# Minibinder replacements against a Listeria MarR regulator

The target is a MarR family winged helix-turn-helix transcriptional regulator from Listeria.

Target sequence: MHTLNHIGYLLMKTAKELRYDLSSSLEKYGITSAQWAVLKQLEWGSENEKLRLKQTSSFLADELGFDKPTMSGIVSRLEKNGWVTRTEHPMDRRATILTLTKKAHDNLPFFEKKSEEVMKQFLRPYSEEEKYALLQLLEKQIKRGDHDD

Starting binder sequence: EISPAEYLARRAFRLFFFGIFFFGNGGNSKYSRNGDDDDDDDDRDYRRARRRFYRRAQDVLRLYRELKDSDEAFDPSVTIALIIILLIARFMRQ

Co-folded model of the target and the binder:
Amino acid sequence: MHTLNHIGYLLMKTAKELRYDLSSSLEKYGITSAQWAVLKQLEWGSENEKLRLKQTSSFLADELGFDKPTMSGIVSRLEKNGWVTRTEHPMDRRATILTLTKKAHDNLPFFEKKSEEVMKQFLRPYSEEEKYALLQLLEKQIKRGDHDD
Amino acid sequence: EISPAEYLARRAFRLFFFGIFFFGNGGNSKYSRNGDDDDDDDDRDYRRARRRFYRRAQDVLRLYRELKDSDEAFDPSVTIALIIILLIARFMRQ
């Protein structure tokens, strides 16, 4: 009984600590973790013309799981700070395409490196075998959750 | 074109940020609970977002199993990100 409550507390604390470490690492360099997630999605979206034309605030909200007002605020700050520009969609005047600036392209590898350092340090205590074992246990929980819903 | 391992990594990345922003920001998100009169609508939106997160998590796990069973190497940090995301989702379900 007490062991289950303690496990839940440790999981929540661990998730909060990881979120804090990632945000702290990035905020030193002028972006939030939410902003970095948007910039990374736009980088992937720049890989070909078809993907580029999809990069709207609505698409980003869906892909990253934010509501539309929250995404609008994130995008507005990215534009204000010179990370992103807006252009009109050539086939749909109601849509605005979001595009990385040169400033963003030049800095994204650095942000990615910082994110990877945080993840590596967070994961350092676990062997590969322990990682795989934990994943298998969590997979069982997700399948069981389908029945509970 | 991107490899299956890179595709999985991108899916895990999006799910990770969905998880930490949706479930981890309890004080300032519209998905967070508050004590107003419209709690029922917020609670319904929270449950819909949680179901969407679980469906995406199942899809990512299916891709992971297919890739793990192939001989293609992939970054173990994707596996651990998935573990953390699933722990967040499992804990927040309660």
């Amino acid at each position: 009984m007490h062991t289950l409550n303690h496990i839940g507390y440790l999981l929540m604390k661990t998730a909060k600590e990881l979120r804090y470490d990632l945000s702290s690492s990035l905020e030193k360099y002028g972006i939030t973790s939410a902003q970095w997630a948007v910039l990374k999605q736009l980088e992937w979206g720049s890989e070909n013309e078809k993907l580029r034309l999809k990069q709207t605030s609505s698409f980003l909200a869906d892909e990253l799981g934010f509501d539309k007002p929250t995404m609008s605020g994130i995008v507005s700050r990215l534009e204000k700070n010179g990370w992103v520009t807006r252009t009109e969609h050539p086939m749909d005047r109601r849509a605005t395409i979001l595009t990385l600036t040169k400033k963003a392209h030049d800095n994204l590898p650095f942000f990615e490196k910082k994110s990877e350092e945080v993840m590596k340090q967070f994961l350092r205590p676990y062997s590969e075998e322990e990682k795989y074992a934990l994943l298998q246990l969590l997979e069982k929980q997700i399948k069981r959750g389908d029945h509970d819903d | 074109e991107i490899s299956p391992a890179e595709y999985l990594a991108r899916r895990a990345f999006r799910l990770f940020f969905f998880g930490i922003f949706f479930f981890g920001n309890g004080g300032n998100s519209k998905y967070s609970r508050n004590g107003d009169d419209d709690d029922d609508d917020d609670d319904r939106d929270y449950r819909r977002a949680r179901r969407r997160f679980y469906r995406r998590a199942q899809d990512v796990l299916r891709l992971y199993r297919e890739l793990k069973d192939s001989d293609e190497a992939f970054d173990p940090s994707v596996t651990i990100a998935l573990i953390i995301i699933l722990l967040i989702a499992r804990f927040m379900r309660q």

All structures and changes in binding described here come from computation, not experiment.

## R65D

The starting binder is the first baseline, the design a variant must beat. Its R65, in helix 2, lies against target E139 and near the similarly charged K143. What does reversing the charge with R65D do?

The replacement is expected to reduce affinity sharply, and the baseline stays. No reliable binding arrangement emerges. Aspartate probably faces repulsion from E139 that outweighs any relief near K143.

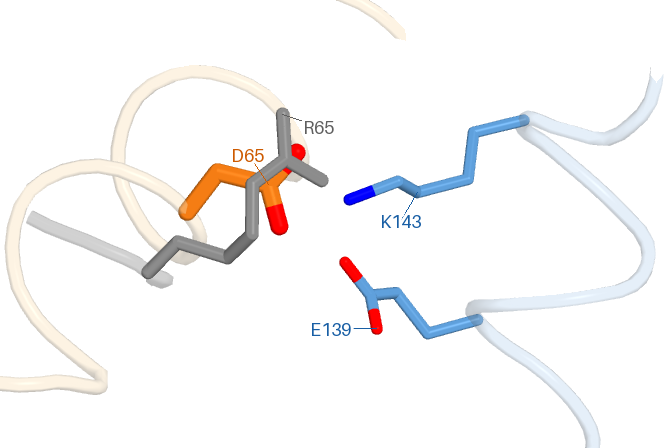
R65D near target E139 and K143, with the old side chain gray, the new one orange and target residues blue. These views use one predicted model apiece and draw its polar contacts as dashes; only those that persist from model to model count as bonds in the text.

## S77E

Binder S77, in helix 3, has no consistent contact with the target. How does the longer, acidic side chain of S77E fare?

This variant is inferior by the score and is set aside. E77 only grazes target L123. The binder shifts, its R52 gaining a salt bridge to target D62 while its F91 leaves target M12. The glutamate may add a charge without finding a partner for it.

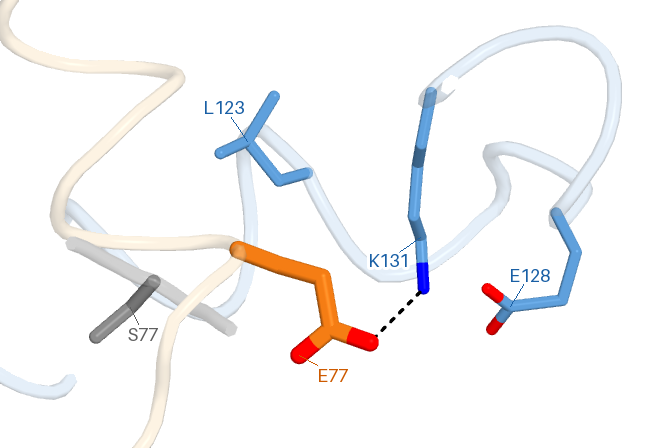
S77E with target L123, E128 and K131.

## R14Y, R56K and F91M

Binder R14, in helix 1, hydrogen-bonds to target Q41, forms a salt bridge with E63 and rests on W44 and L64. In helix 2, binder R56 hydrogen-bonds to the backbone of target D62, and in helix 3, F91 touches target G8 and M12. What follows from making R14Y, R56K and F91M together?

Affinity is expected to fall steeply, so none is kept. The complex cannot be modelled with confidence. Tyrosine cannot reproduce the salt bridge of R14, which is a plausible cause, but the three effects cannot be separated.

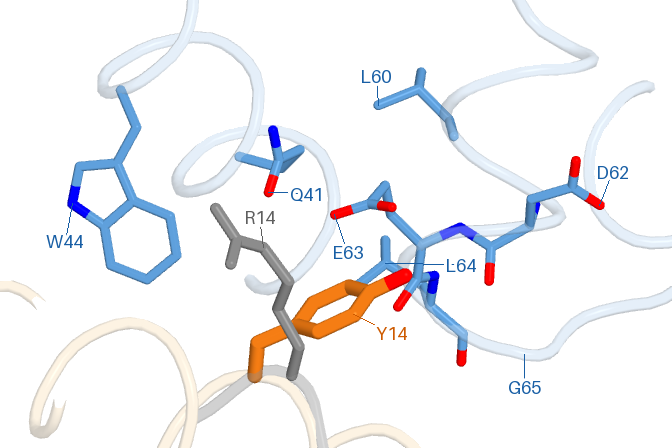
R14Y, with the variant laid onto the earlier pose, near target Q41, W44, E63 and L64.

## F21L

Binder F21, in helix 1, packs against F66 in a target loop. F21L keeps the side chain hydrophobic but removes the ring. How does the variant compare?

It is far inferior by the score, and F21 stays. The binder has no dependable placement on the target. Leucine may be too small, or the wrong shape, to stand in for a contact between two aromatic rings.

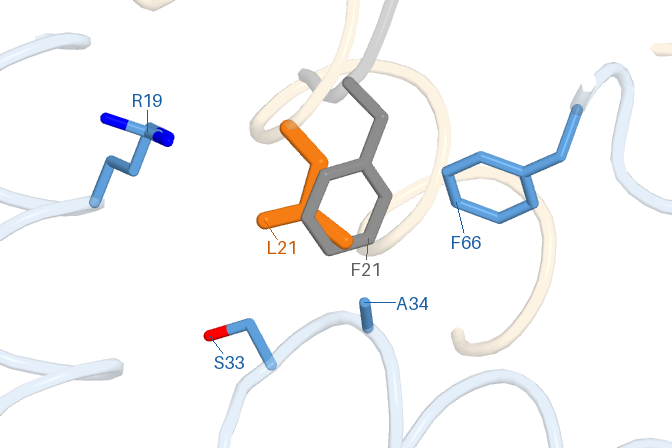
F21L with target R19, S33, A34 and F66.

## D45R

Binder D45, in helix 2, has no regular partner on the target. What happens when D45R turns it positive?

The replacement is expected to enhance affinity, and this variant becomes the baseline. R45 forms a salt bridge with target D67. Elsewhere, binder I80 gains contact with target K120, and binder R90 hydrogen-bonds to target Q141. The likely benefit is a long, positive side chain that reaches an acidic loop residue, which aspartate would tend to repel.

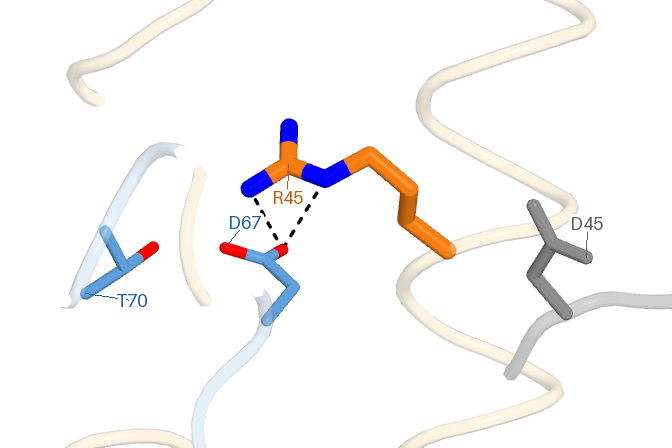
D45R with target D67 and T70.

## F17H

In helix 1, binder F17 sits against target L22, S33, W36 and A37. What is the effect of the smaller, more polar ring of F17H?

A large reduction in affinity is expected, and the baseline is unchanged. H17 hydrogen-bonds to target W36 and also touches K40 and E112. The binder moves, with R10 losing target W44 and E47 and F13 losing target W36, although binder R14 picks up E47. In this background, the new polar contacts apparently fail to repay the lost packing.

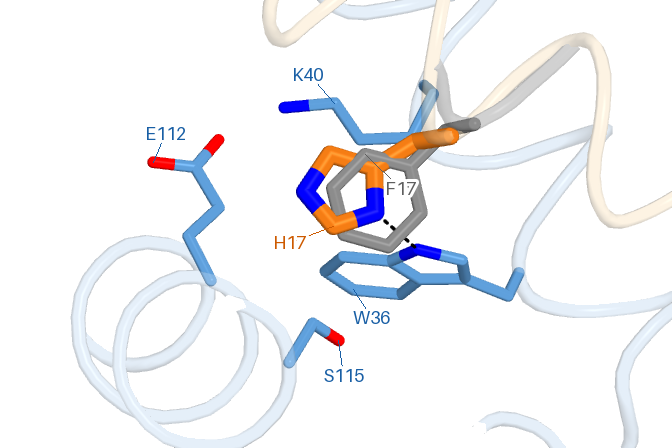
F17H, with the old binder laid onto the new pose, near target W36, K40, E112 and S115.

## Q58R

Binder Q58, in helix 2, hydrogen-bonds to target D146. How does Q58R, which offers that acid a positive charge, compare with the baseline?

By the score it is much inferior, and it is not adopted. R58 does form a salt bridge with target D146, and it touches I142. However, the binder shifts and loses contacts from R14, F21 and R56 to target L64, T70 and D62, respectively. Here the salt bridge seems to come at the expense of the fit elsewhere.

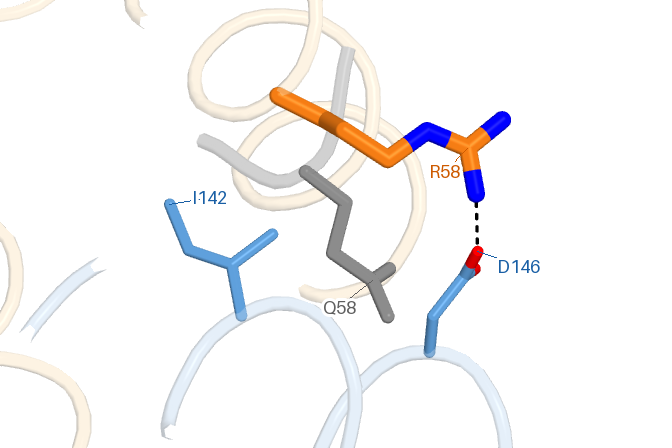
Q58R with target I142 and D146.

## R14Y, G26A and R45A

Binder R14 engages target Q41, W44, E63 and L64, and binder R45 pairs with target D67. G26, in a binder loop, makes no lasting contact. What does combining R14Y, G26A and R45A do?

The combination is expected to reduce affinity greatly and is dropped. No credible bound arrangement is found. Removing two arginines that pair with target acids is a likely cause. Both variants carrying R14Y fare badly, though neither isolates it.

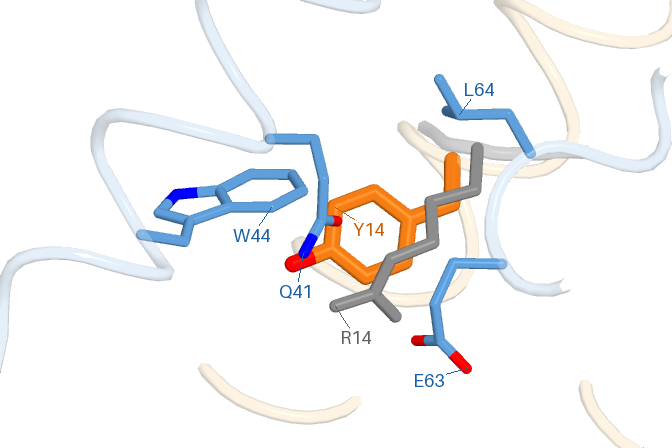
R14Y, with the variant laid onto the earlier pose, beside target Q41, W44, E63 and L64.

## F17H, A57T and Q58R

The baseline's F17 still touches target L22, S33, W36 and A37, and its Q58 bonds to target D146. Binder A57, in helix 2, has no stable contact. How do F17H, A57T and Q58R behave together?

The variant is superior by the score, and all three replacements enter the baseline. In a shifted pose, H17 hydrogen-bonds to target W36, S115 and E116, while neither T57 nor R58 holds a contact. Binder F13 trades target W36 and A37 for M119, and binder F16 reaches target S115.

F17H and Q58R each do badly alone, so their effects depend on context. The extra hydrogen bonds at H17 may help, but no single replacement can take the credit.

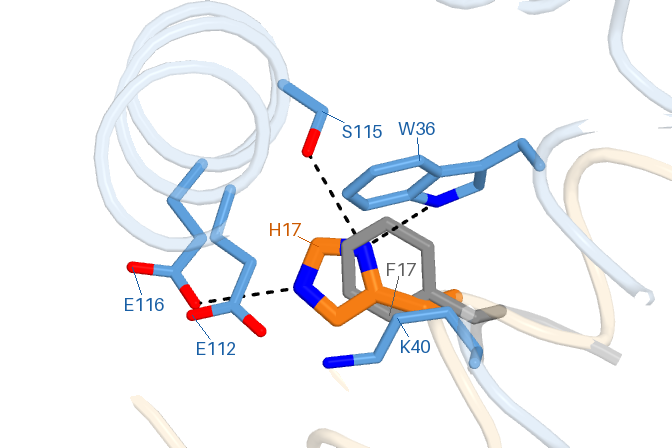
F17H, with the old binder laid onto the new pose, near target W36, S115 and E116.

## F16Q, R45T and R93H

Binder F16, in helix 1, now lies on target L22, S115 and M119. Binder R45 pairs with target D62 and touches G65 and D67, while R93, in the binder's tail, hydrogen-bonds to the backbone of target G145. What comes of F16Q, R45T and R93H?

These replacements are expected to reduce affinity substantially, and the baseline stands. Q16 keeps only target M119, T45 keeps only G65, and H93 has no persistent contact. Binder H17 also loses its bond to target S115. Hydrophobic packing, a salt bridge and a backbone hydrogen bond go at once, and any of these losses could contribute.

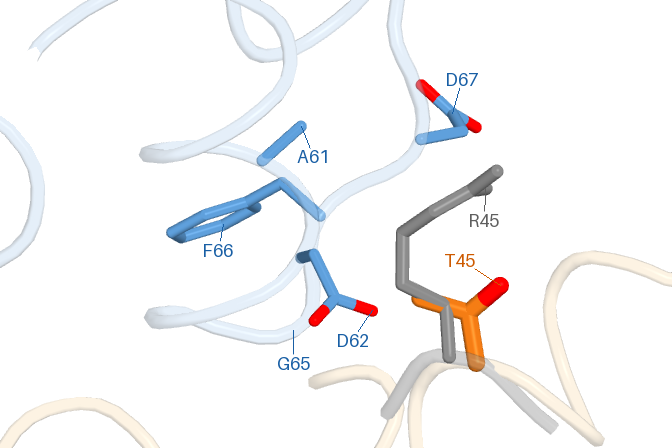
R45T with target D62, G65 and D67.

## I20Y, Y54E and K68M

Binder I20, in helix 1, touches target L22 and L26. In helix 2, binder Y54 has no settled contact and K68 leans on target Y132. How does a variant with I20Y, Y54E and K68M rank?

It ranks as inferior by the score and is not carried forward. Binder Y20 hydrogen-bonds to the backbone of target R19 and touches S23 and S33. E54 finds no partner, and M68 stays on target Y132. The pose shifts, returning binder F13 from target M119 to W36 and A37. Tyrosine may suit the leucine patch less well than isoleucine, but its effect is not isolated.

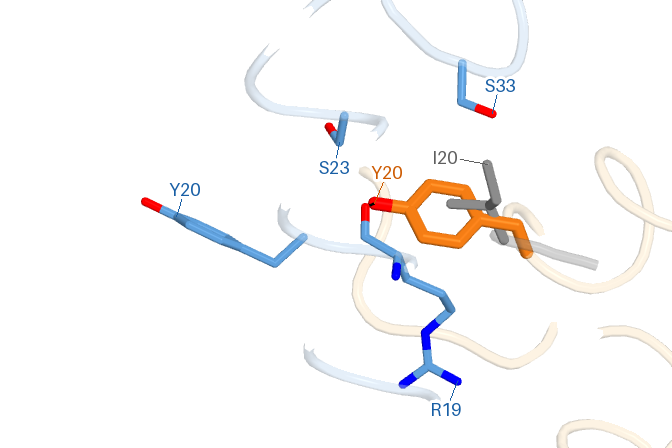
I20Y, with the old binder laid onto the new pose, near target R19, S23 and S33.

## A81V

Binder A81, in helix 3, just brushes target M119. What does the added bulk of A81V do?

Affinity is expected to drop markedly, so A81 remains. V81 does pack against target M119, but binder H17, I20 and F23 lose contacts with target E116, L26 and A15, respectively. The branched side chain may crowd this spot and disturb helix 1, and valine also favors helices less than alanine does.

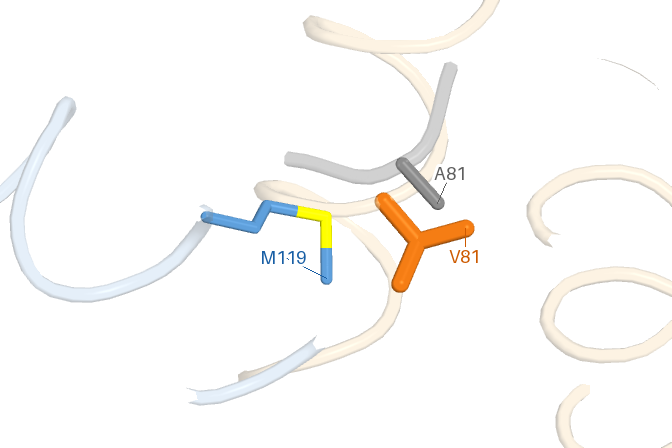
A81V with target M119.

## I80W

Binder I80, in helix 3, rests on target M119, L123 and K131. How does the large ring of I80W fare here?

The variant is inferior by the score, leaving the baseline in place. W80 keeps those neighbors and adds target K120, while binder I20 loses target L26. Extra hydrophobic bulk seems a poor match for a site bordered by lysines, although the contacts alone do not clearly explain the result.

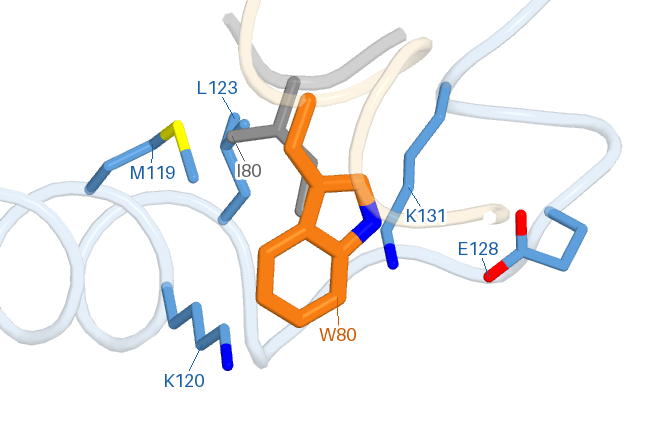
I80W with target M119, K120, L123, E128 and K131.

## I80E

The same binder isoleucine, against target M119, L123 and K131, can instead become an acid. What is the result of I80E?

This replacement is expected to enhance affinity and joins the baseline. E80 retains all three neighbors and forms a salt bridge with target K131, despite the nearby negative charge of E128. The binder shifts, with R10 regaining target W44 and F13 regaining target W36 and A37. Glutamate probably suits the site because its carbon chain can pack while its tip pairs with lysine, which neither isoleucine nor tryptophan can do.

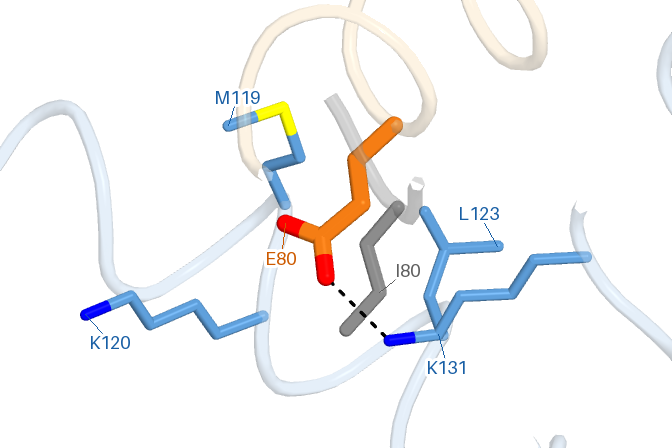
I80E with target M119, K120, L123 and K131.

## L87I

Binder L87, in helix 3, packs against target F122 and L138. Does moving the side chain's branch point with L87I matter?

Affinity is expected to stay about the same, and the baseline keeps L87. I87 holds both contacts and adds target A15, while binder F91 loses target M12. This hydrophobic patch appears to accept either shape.

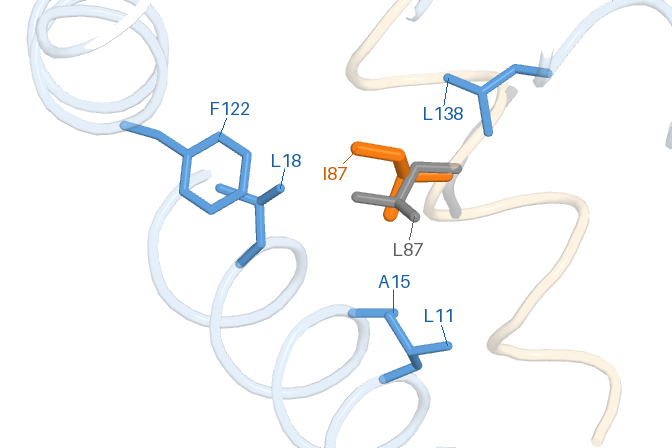
L87I with target L11, A15, L18, F122 and L138.

## I84P

Binder I84, in helix 3, nestles among target L18, M119, F122 and L123. What happens with I84P?

The score rates this variant inferior, and I84 is retained. P84 keeps only target L18 and M119. The pose changes, with binder R10 losing target W44 and E47. Proline probably fills the hydrophobic patch less completely, and it may distort the helix because it cannot donate a backbone hydrogen bond.

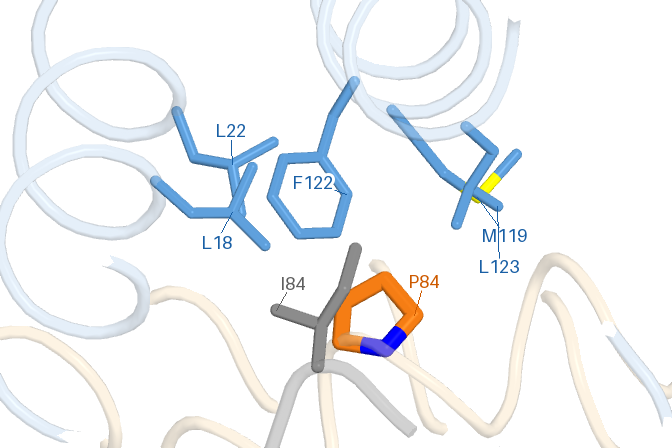
I84P with target L18, L22, M119, F122 and L123.

## G27E

G27 lies in a binder loop and has no sustained contact with the target. What does adding an acid through G27E change?

The variant is roughly level with the baseline by the score and is not taken up. E27 also lacks a partner, though binder R51 loses its contact with target D149. The position is probably too far from the target to matter much.

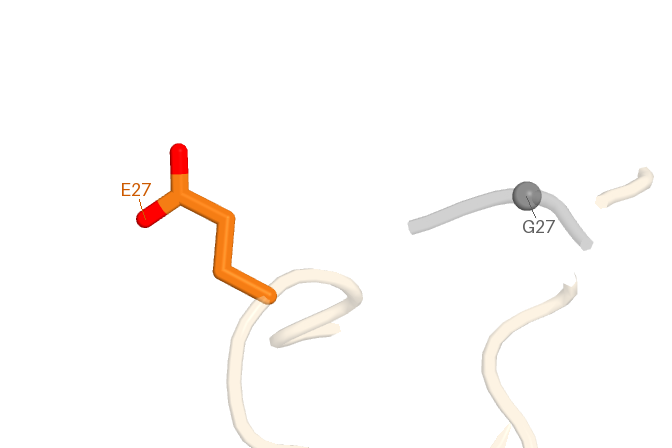
G27E, with the old binder laid onto the new pose and no target residue close enough to be drawn.

## I20R

In the current baseline, binder I20 touches target L22 and S23. How does the positive side chain of I20R compare?

It is expected to reduce affinity, so I20 stays. R20 leaves those neighbors for a salt bridge with target D67. Binder F18, F21 and R52 lose contacts with target F66, T70 and G65, respectively. The new charge pair apparently does not compensate for the packing given up on L22 and around the target loop.

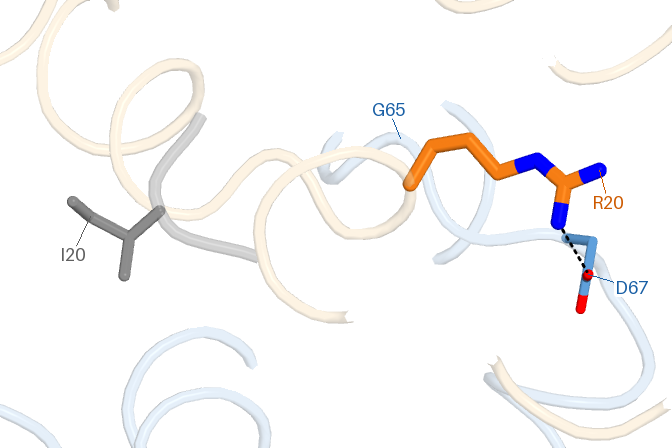
I20R, with the old binder laid onto the new pose, near target G65 and D67.

## The final design

The best design overall carries F17H, D45R, A57T, Q58R and I80E. It is far superior to the start by the score, and its interface is predicted with confidence.

Final binder sequence: EISPAEYLARRAFRLFHFGIFFFGNGGNSKYSRNGDDDDDDDDRRYRRARRRFYRRTRDVLRLYRELKDSDEAFDPSVTEALIIILLIARFMRQ

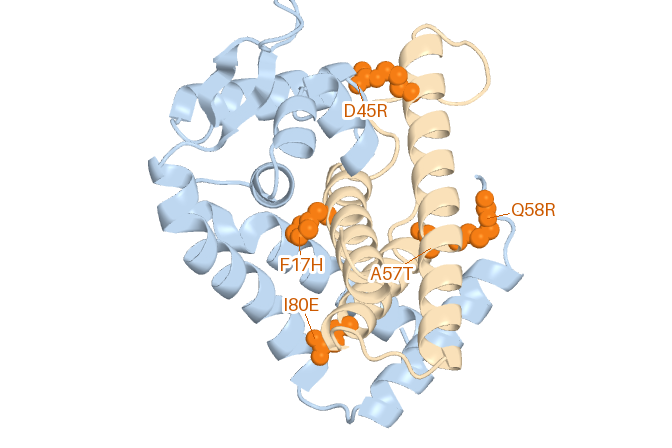
The final complex, with the target pale blue, the binder pale orange and side chains that differ from the start as orange spheres.

## What this target wants from a binder

Along binder helix 1, the predictions favor aromatic packing, with F13 on target W36, A37, K40 and W44, and F21 on target F66 and T70. Isoleucine at binder position 20, against target L22, is preferred to arginine. Binder H17 ends up hydrogen-bonded to target S33, but it is favored only in the company of T57 and R58.

The predictions also favor arginines facing the target's acids, with binder R45 at D67 and binder R65 at E139. Binder R14 at target E63 looks worth keeping too, although it is never replaced alone.

In helix 3, the modelled interface rests on hydrophobic binder residues I83, I84, L86 and L87, set against target L18, F122, L135, L138 and I142. Position 87 accepts leucine or isoleucine, position 81 favors alanine over valine, and position 80 favors a glutamate that pairs with target K131.

The predictions disfavor acids at binder positions 65 and 77, leucine at 21, tryptophan at 80 and proline at 84. They also caution against gaining a salt bridge at the cost of established packing elsewhere.